Biochemist: A tyrosine stands out on a strand of our target, the cyanophage baseplate Pam3 plug gp18 domain-containing protein. How does the nanobody meet it?

Target: MGIVIIPLLESAEYTMRIELDLILCDIRVYWNEFSEAVKSSYDTDGFWAMDLSNDIFSIEGIKLVGGTDLMWPYSHAFGGFIFYDMTGNNEDAQFEGIGERWQLSYIPIADIQSVRQELGLETI

Starting nanobody: QVQLQESGGGLVQPGGSLRLSCAASGDIRSYYALGWYRQSPGKQRELVATIINGSILVHVYSVKGRFTISRENAKNAWYLQMNSLKPEDTGVYYCHAEDYSGRESWGQGTQVTVSS

This is the structural model for those sequences.
């Protein structure tokens, strides 16, 4: 069982059912567009987020950002998620290019501790 | 290039059900994505549901719990079961396939009209 690429689509809001570490998960993926009044204050027109649930836990509002394991703030026995700008520029994701330029990967529970150490995160 | 043909559209009352079918001319197991899109009057074509990599079922949120995508490999076909239909579901529904090289195929579309 290895790294799983999460299929992100250029659609404003959708759900998927996907097996991660033999646990059947539901993921809702959605785009939050900034109001016109504040768009000029940001580098993007909005941001991507997801909700993750399974038979064990439910987490809402996980922002898709680079440079960290998105599961690190949550104390669940589970793998982790890495969101990466494939150009290497580490820019925040736009609506366009999601799933291509910006990819979301699930790192299995067996492998996530070493990834967290490389990211400078402390495991508890 | 696979040829795709939709069937099962029609006129239905709000709250009713329809089942759309897409028949493919080739082996559907070789495709990365098998899906359904719709185009409502005055709007752009939008995703409704898709099966990614043979097993990941994706549904747009507006149809969650009402529509279910499925497939039958032996028949080279996939389906959209549409329950609890609403007038806003009215549109032309297209089946869609994408192979692992990114090449896409589309059906010609089937009309779904939800009207009281």
């Amino acid at each position: 069982m290895g790294i799983v690429i999460i299929p992100l689509l250029e659609s404003a809001e959708y759900t998927m059912r996907i097996e991660l570490d033999l646990i059947l998960c539901d993921i809702r993926v959605y785009w939050n567009e900034f109001s016109e009044a504040v768009k000029s204050s940001y580098d993007t027109d909005g941001f991507w987020a997801m909700d993750l649930s399974n038979d064990i836990f439910s987490i809402e509002g996980i922002k898709l950002v680079g440079g960290t394991d998105l599961m690190w703030p949550y104390s669940h026995a589970f793998g982790g998620f890495i969101f990466y700008d494939m150009t290497g520029n580490n820019e925040d994701a736009q609506f366009e290019g999601i799933g291509e330029r910006w990819q979301l990967s699930y790192i299995p529970i067996a492998d996530i501790q070493s990834v967290r150490q490389e990211l400078g995160l402390e495991t508890i | 290039q696979v040829q795709l043909q939709e069937s099962g559209g029609g006129l239905v009352q709000p709250g009713g059900s329809l089942r759309l079918s897409c028949a493919a001319s080739g082996d559907i197991r070789s495709y990365y994505a098998l899906g359904w899109y719709r185009q409502s009057p005055g709007k752009q074509r939008e995703l409704v549901a898709t099966i990614i990599n043979g097993s990941i079922l994706v549904h747009v949120y507006s149809v969650k719990g009402r529509f279910t995508i499925s497939r039958e490999n032996a028949k080279n076909a996939w389906y959209l079961q549409m329950n609890s239909l609403k007038p806003e579901d009215t549109g032309v529904y297209y089946c869609h396939a994408e192979d692992y090289s990114g090449r896409e195929s589309w059906g010609q579309g089937t009309q779904v009209t939800v009207s009281s």

Structural biologist: That is Y14, numbering each chain sequentially. The nanobody's CDR2 and adjoining framework pair with the target's strand through backbone hydrogen bonds at E13, T15 and R17, while side chains rest against Y14, P7, M16 and I18. All structures and binding verdicts here are predictions, unsupported by experiment.

Biochemist: What does the nanobody mutation S55K do? That CDR2 serine only grazes the target's R17.

Structural biologist: Predicted binding is essentially unchanged. Lysine grazes R17 too, so its charge probably matters little there. The starting design remains the incumbent, our best so far.

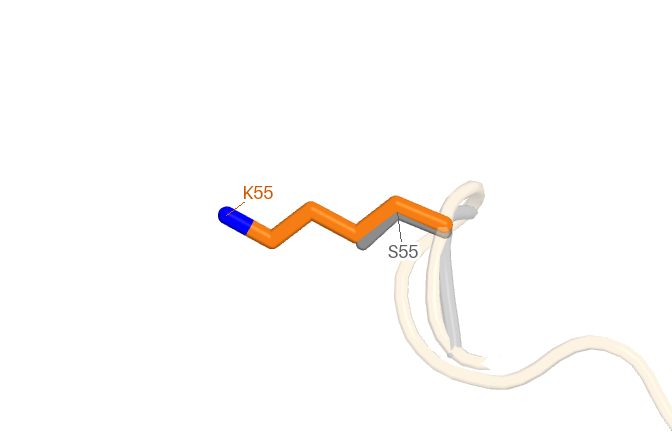
S55K, with no target residue near enough to draw; close-ups show old side chains gray, new ones orange and target residues blue. Each close-up shows one of several predicted models, with close polar atoms joined by dashes; the text counts only contacts that most of the models share.

Biochemist: And Y32W in CDR1, where tyrosine brushes the target's P7?

Structural biologist: It leaves predicted binding about the same, so we keep tyrosine. Tryptophan makes no lasting contact, suggesting that touch contributes little.

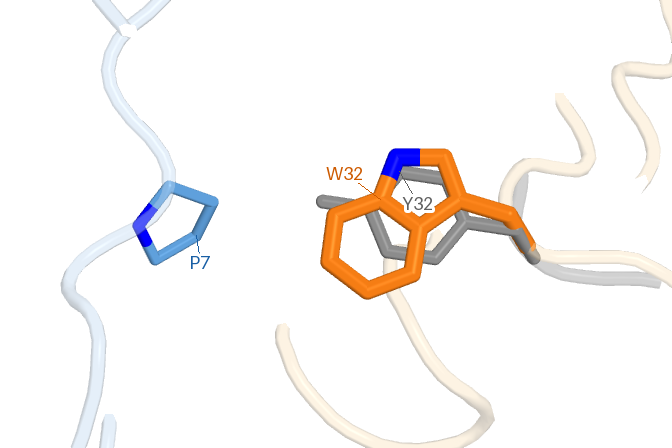
Y32W beside the target's P7.

Biochemist: What about S55T, again at the serine skimming R17?

Structural biologist: Predicted binding is improved, and this variant becomes the incumbent. Threonine still only skims R17, so the contacts don't explain the gain.

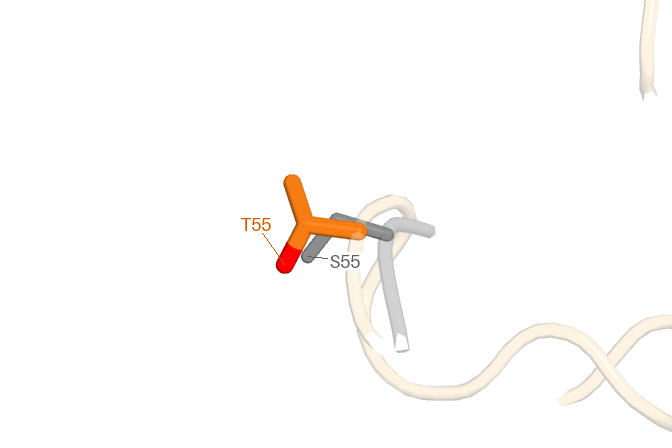
S55T, with no target residue in drawing range.

Biochemist: Y31I changes a CDR1 tyrosine with no steady target contact. What happens?

Structural biologist: It reduces predicted binding, so Y31 stays. Isoleucine makes no steady contact either; any effect may be indirect, through loop shape.

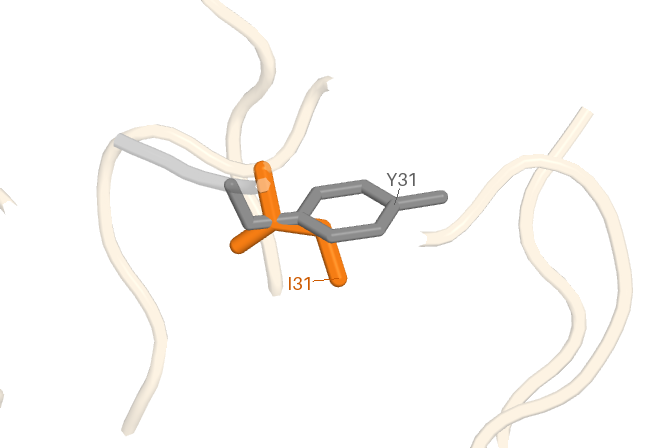
Y31I, with no target residue close enough to show.

Biochemist: How does T50M fare? That CDR2 threonine lightly touches the target's L9.

Structural biologist: With predicted binding practically unchanged, the incumbent stands. Methionine hardly reaches L9 either, and although the nanobody's V58 now meets the target's M16, no benefit follows.

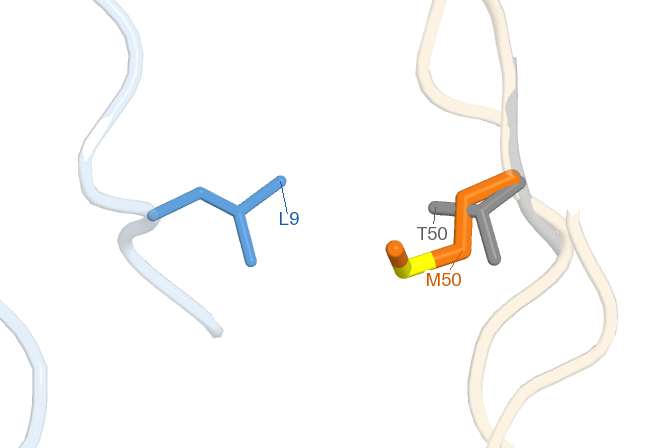
T50M near the target's L9.

Biochemist: What of V58L, at the CDR2 valine resting against the target's Y14?

Structural biologist: Predicted binding is sharply reduced, and valine stays. No reliable bound arrangement emerges. Leucine is longer and less inclined to form strands, and either could disturb the pairing.

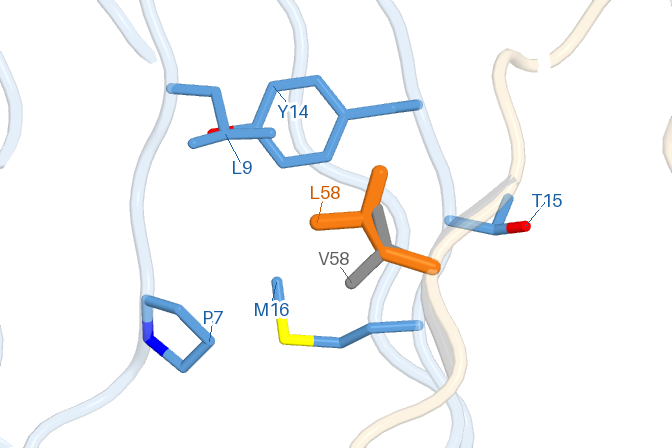
V58L with the target's P7, L9, Y14, T15 and M16.

Biochemist: Next door is L57E. The leucine's backbone hydrogen-bonds to the backbone of the target's R17.

Structural biologist: This improves predicted binding, giving an incumbent with S55T+L57E. The backbone bond persists. A negative charge near arginine plausibly helps, though no salt bridge appears.

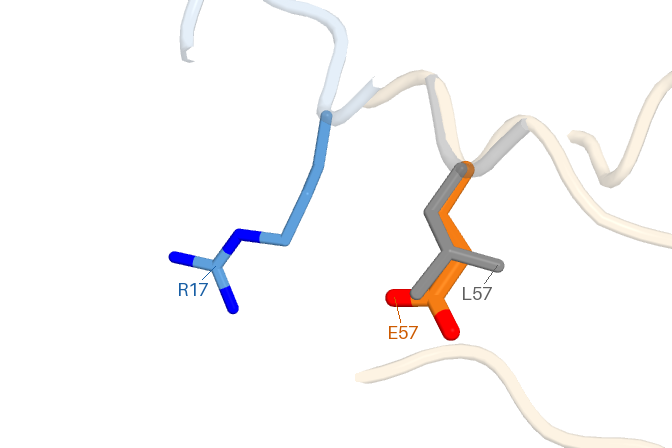
L57E beside the target's R17.

Biochemist: And E57D, shortening the residue paired with R17?

Structural biologist: Predicted binding is effectively unchanged, so glutamate is retained. Aspartate keeps the backbone bond, consistent with charge mattering more than reach.

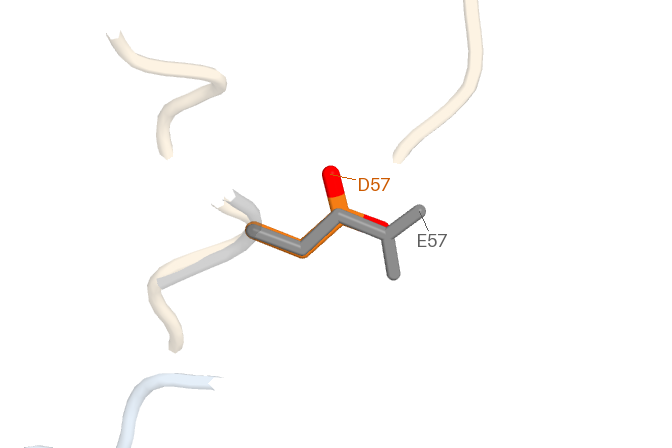
E57D, with no target residue near enough to draw.

Biochemist: With E57 present, what does V58L do? Valine still lies against Y14.

Structural biologist: Predicted binding is reduced, and we keep V58. This time leucine settles against the target's L9, Y14 and M16. Touching more evidently needn't mean fitting better; compact, beta-branched valine probably suits this strand.

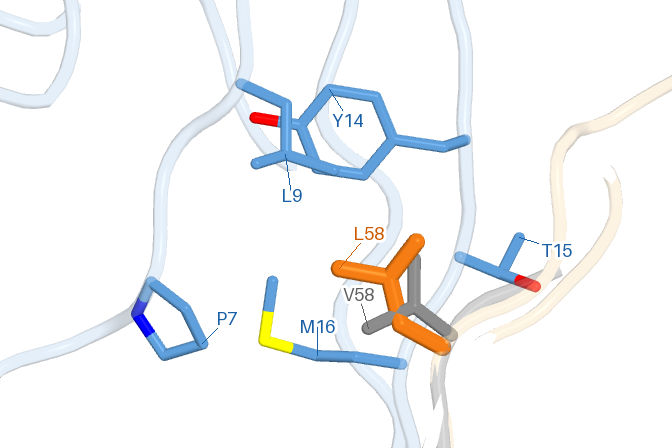
V58L among the target's P7, L9, Y14, T15 and M16.

Biochemist: Consider Y32W+I52T. The tyrosine brushes the target's P7, while the CDR2 isoleucine presses against it.

Structural biologist: The pair greatly reduces predicted binding and is dropped. The model finds no convincing complex. Y32W alone was neutral earlier, so I suspect lost hydrophobic cover on P7, but I52T isn't isolated.

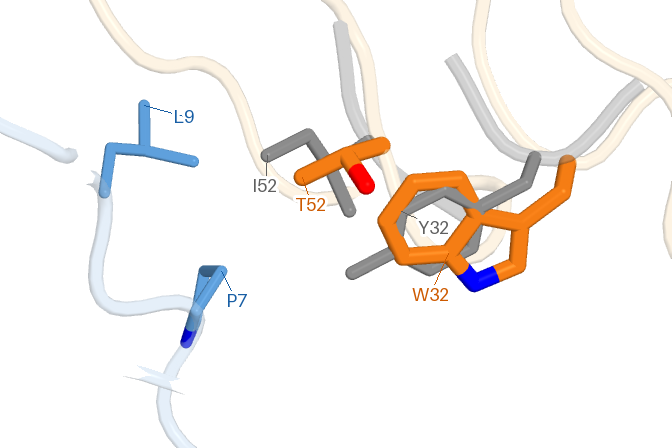
Y32W+I52T with the target's P7 and L9.

Biochemist: What about T50I+I56L? T50 grazes the target's L9, and I56, also in CDR2, nestles against P7, M16 and I18.

Structural biologist: Predicted binding is strongly reduced, leaving the incumbent in place. There is no trustworthy docking to inspect. Leucine's different branching might misfit that hydrophobic patch, but either mutation could be responsible.

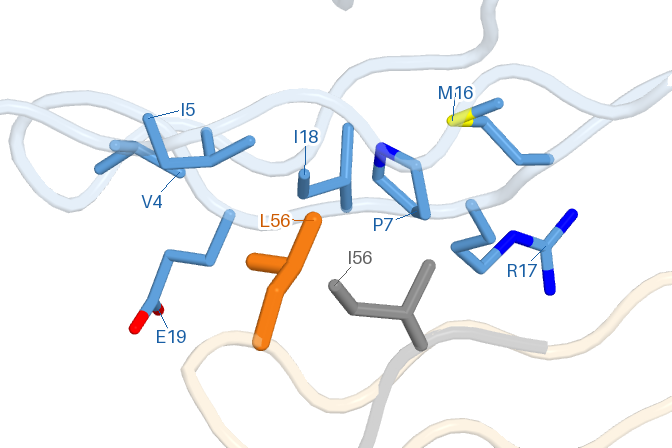
I56L, laid onto the earlier design's pose, with the target's V4, I5, P7, M16, R17, I18 and E19.

Biochemist: And T55S+H59F? T55 skims R17. H59, in CDR2, pairs backbones with the target's T15 and makes a further hydrogen bond to it.

Structural biologist: Predicted binding is improved, and the incumbent now carries L57E+H59F, with serine restored at 55. That serine has no steady contact. F59 keeps only the backbone pairing, and the nanobody's Y61 comes off T15. A nonpolar ring may suit this spot, though neither mutation is isolated and the contacts show no obvious gain.

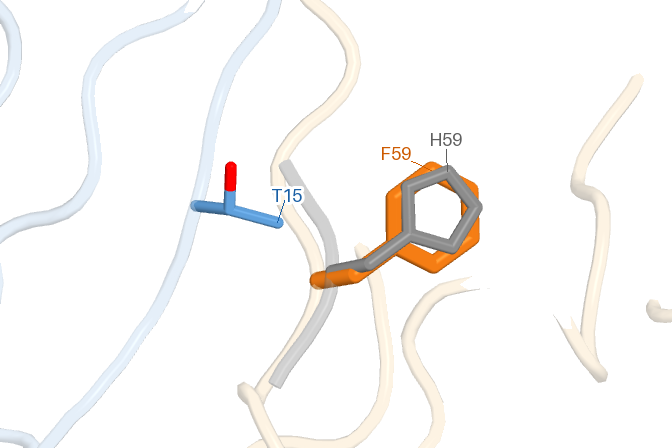
H59F beside the target's T15.

Biochemist: What does I52N do to the isoleucine covering the target's P7?

Structural biologist: It brings a large reduction in predicted binding, so I52 stays. Asparagine loses steady contact, while the nanobody's V58 now meets P7 and its L47 meets the target's L9. Proline's nonpolar ring apparently needs a hydrophobic partner at 52, which also fits the threonine variant.

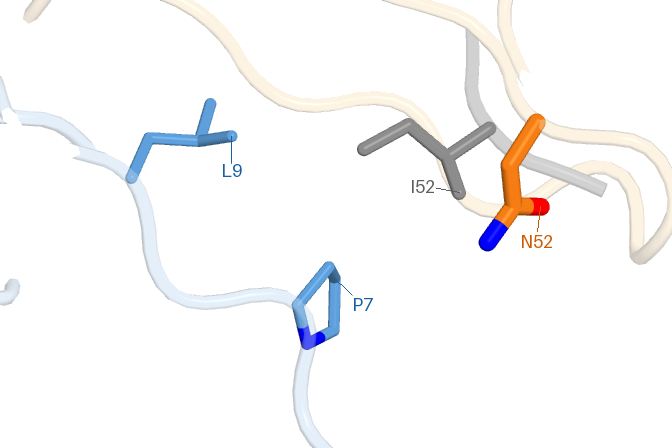
I52N with the target's P7 and L9.

Biochemist: How about F59R, where phenylalanine pairs backbones with T15?

Structural biologist: Predicted binding is markedly reduced; phenylalanine is kept. Arginine holds the pairing and regains an extra hydrogen bond to T15, and Y61 returns to that threonine. Those contacts evidently don't compensate, perhaps because a flexible, charged chain fits worse than a ring.

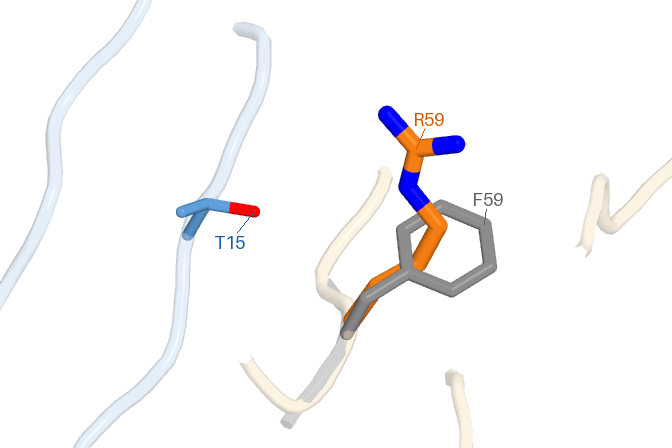
F59R beside the target's T15.

Biochemist: Then I56F+F59Y? I56 sits on the target's P7, M16 and I18, and F59 pairs with T15.

Structural biologist: The incumbent stays, as predicted binding is heavily reduced. F56 keeps P7 and I18 but trades M16 for the target's V4, and Y59 preserves the backbone bond. The ring at 56 may be too bulky, though the added hydroxyl at 59 could also cost something.

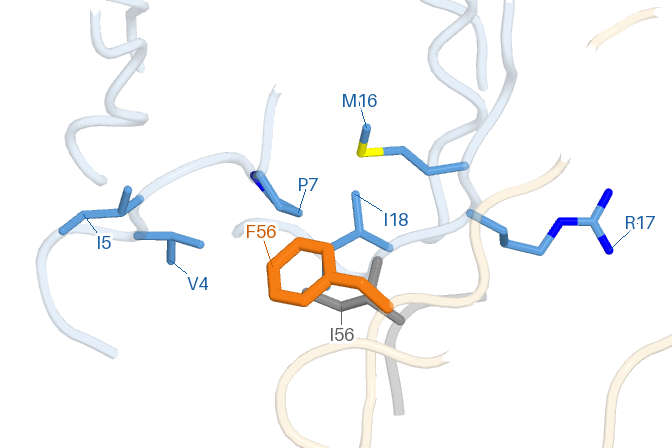
I56F with the target's V4, I5, P7, M16, R17 and I18.

Biochemist: And Y32W+F59M, changing the tyrosine brushing P7 and the phenylalanine paired with T15?

Structural biologist: Predicted binding is much reduced, so neither carries forward. W32 has no lasting contact, M59 keeps the pairing, and Y61 again leans on T15. Given Y32W's earlier neutrality, losing the ring at 59 is the likelier cause, without being proven.

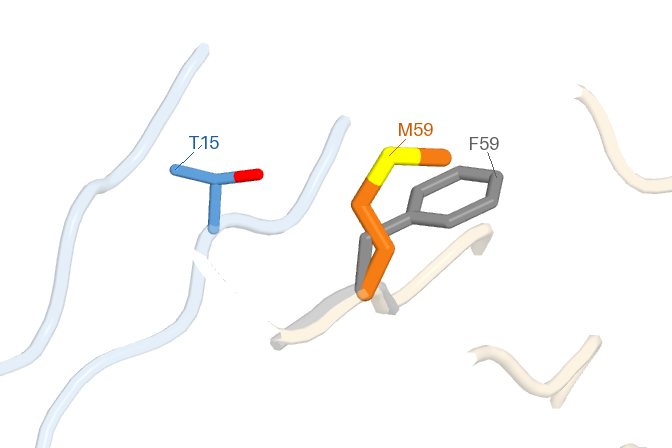
F59M beside the target's T15.

Biochemist: Which design is best overall?

Structural biologist: The one with L57E+H59F. Its predicted binding is greatly improved over the start, although the modelled interface is only moderately confident.

Final nanobody: QVQLQESGGGLVQPGGSLRLSCAASGDIRSYYALGWYRQSPGKQRELVATIINGSIEVFVYSVKGRFTISRENAKNAWYLQMNSLKPEDTGVYYCHAEDYSGRESWGQGTQVTVSS

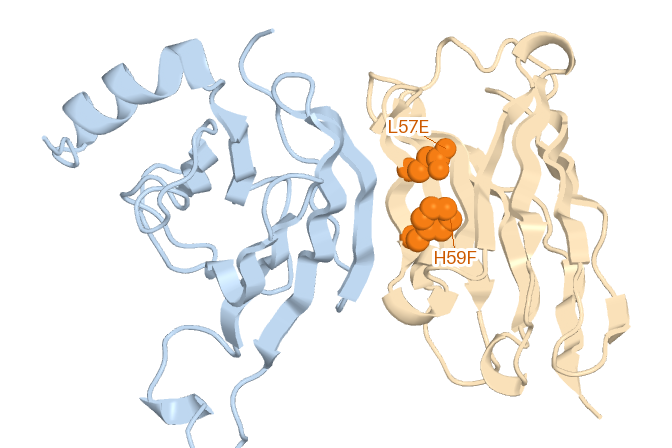
The final complex, target pale blue and nanobody pale orange, with side chains that differ from the start as orange spheres.

Biochemist: So what does this target want?

Structural biologist: The predictions favor a paired strand, with nanobody positions 57, 59 and 61 bonding to the backbones of the target's R17, T15 and E13. They favor an acid at 57 and, less certainly, phenylalanine at 59. Beta-branched hydrophobic side chains appear to suit the nonpolar surface: the nanobody's I52 on P7, I56 on P7, M16 and I18, and V58 on L9 and Y14. In the framework, Y61 rests on the target's E13 and R28, and K64 on T15, though neither is varied here.

They argue against polar residues at 52, leucine at 58, arginine at 59 and isoleucine at 31. Leucine or phenylalanine at 56, and tyrosine or methionine at 59, are suspect, but only from paired mutations.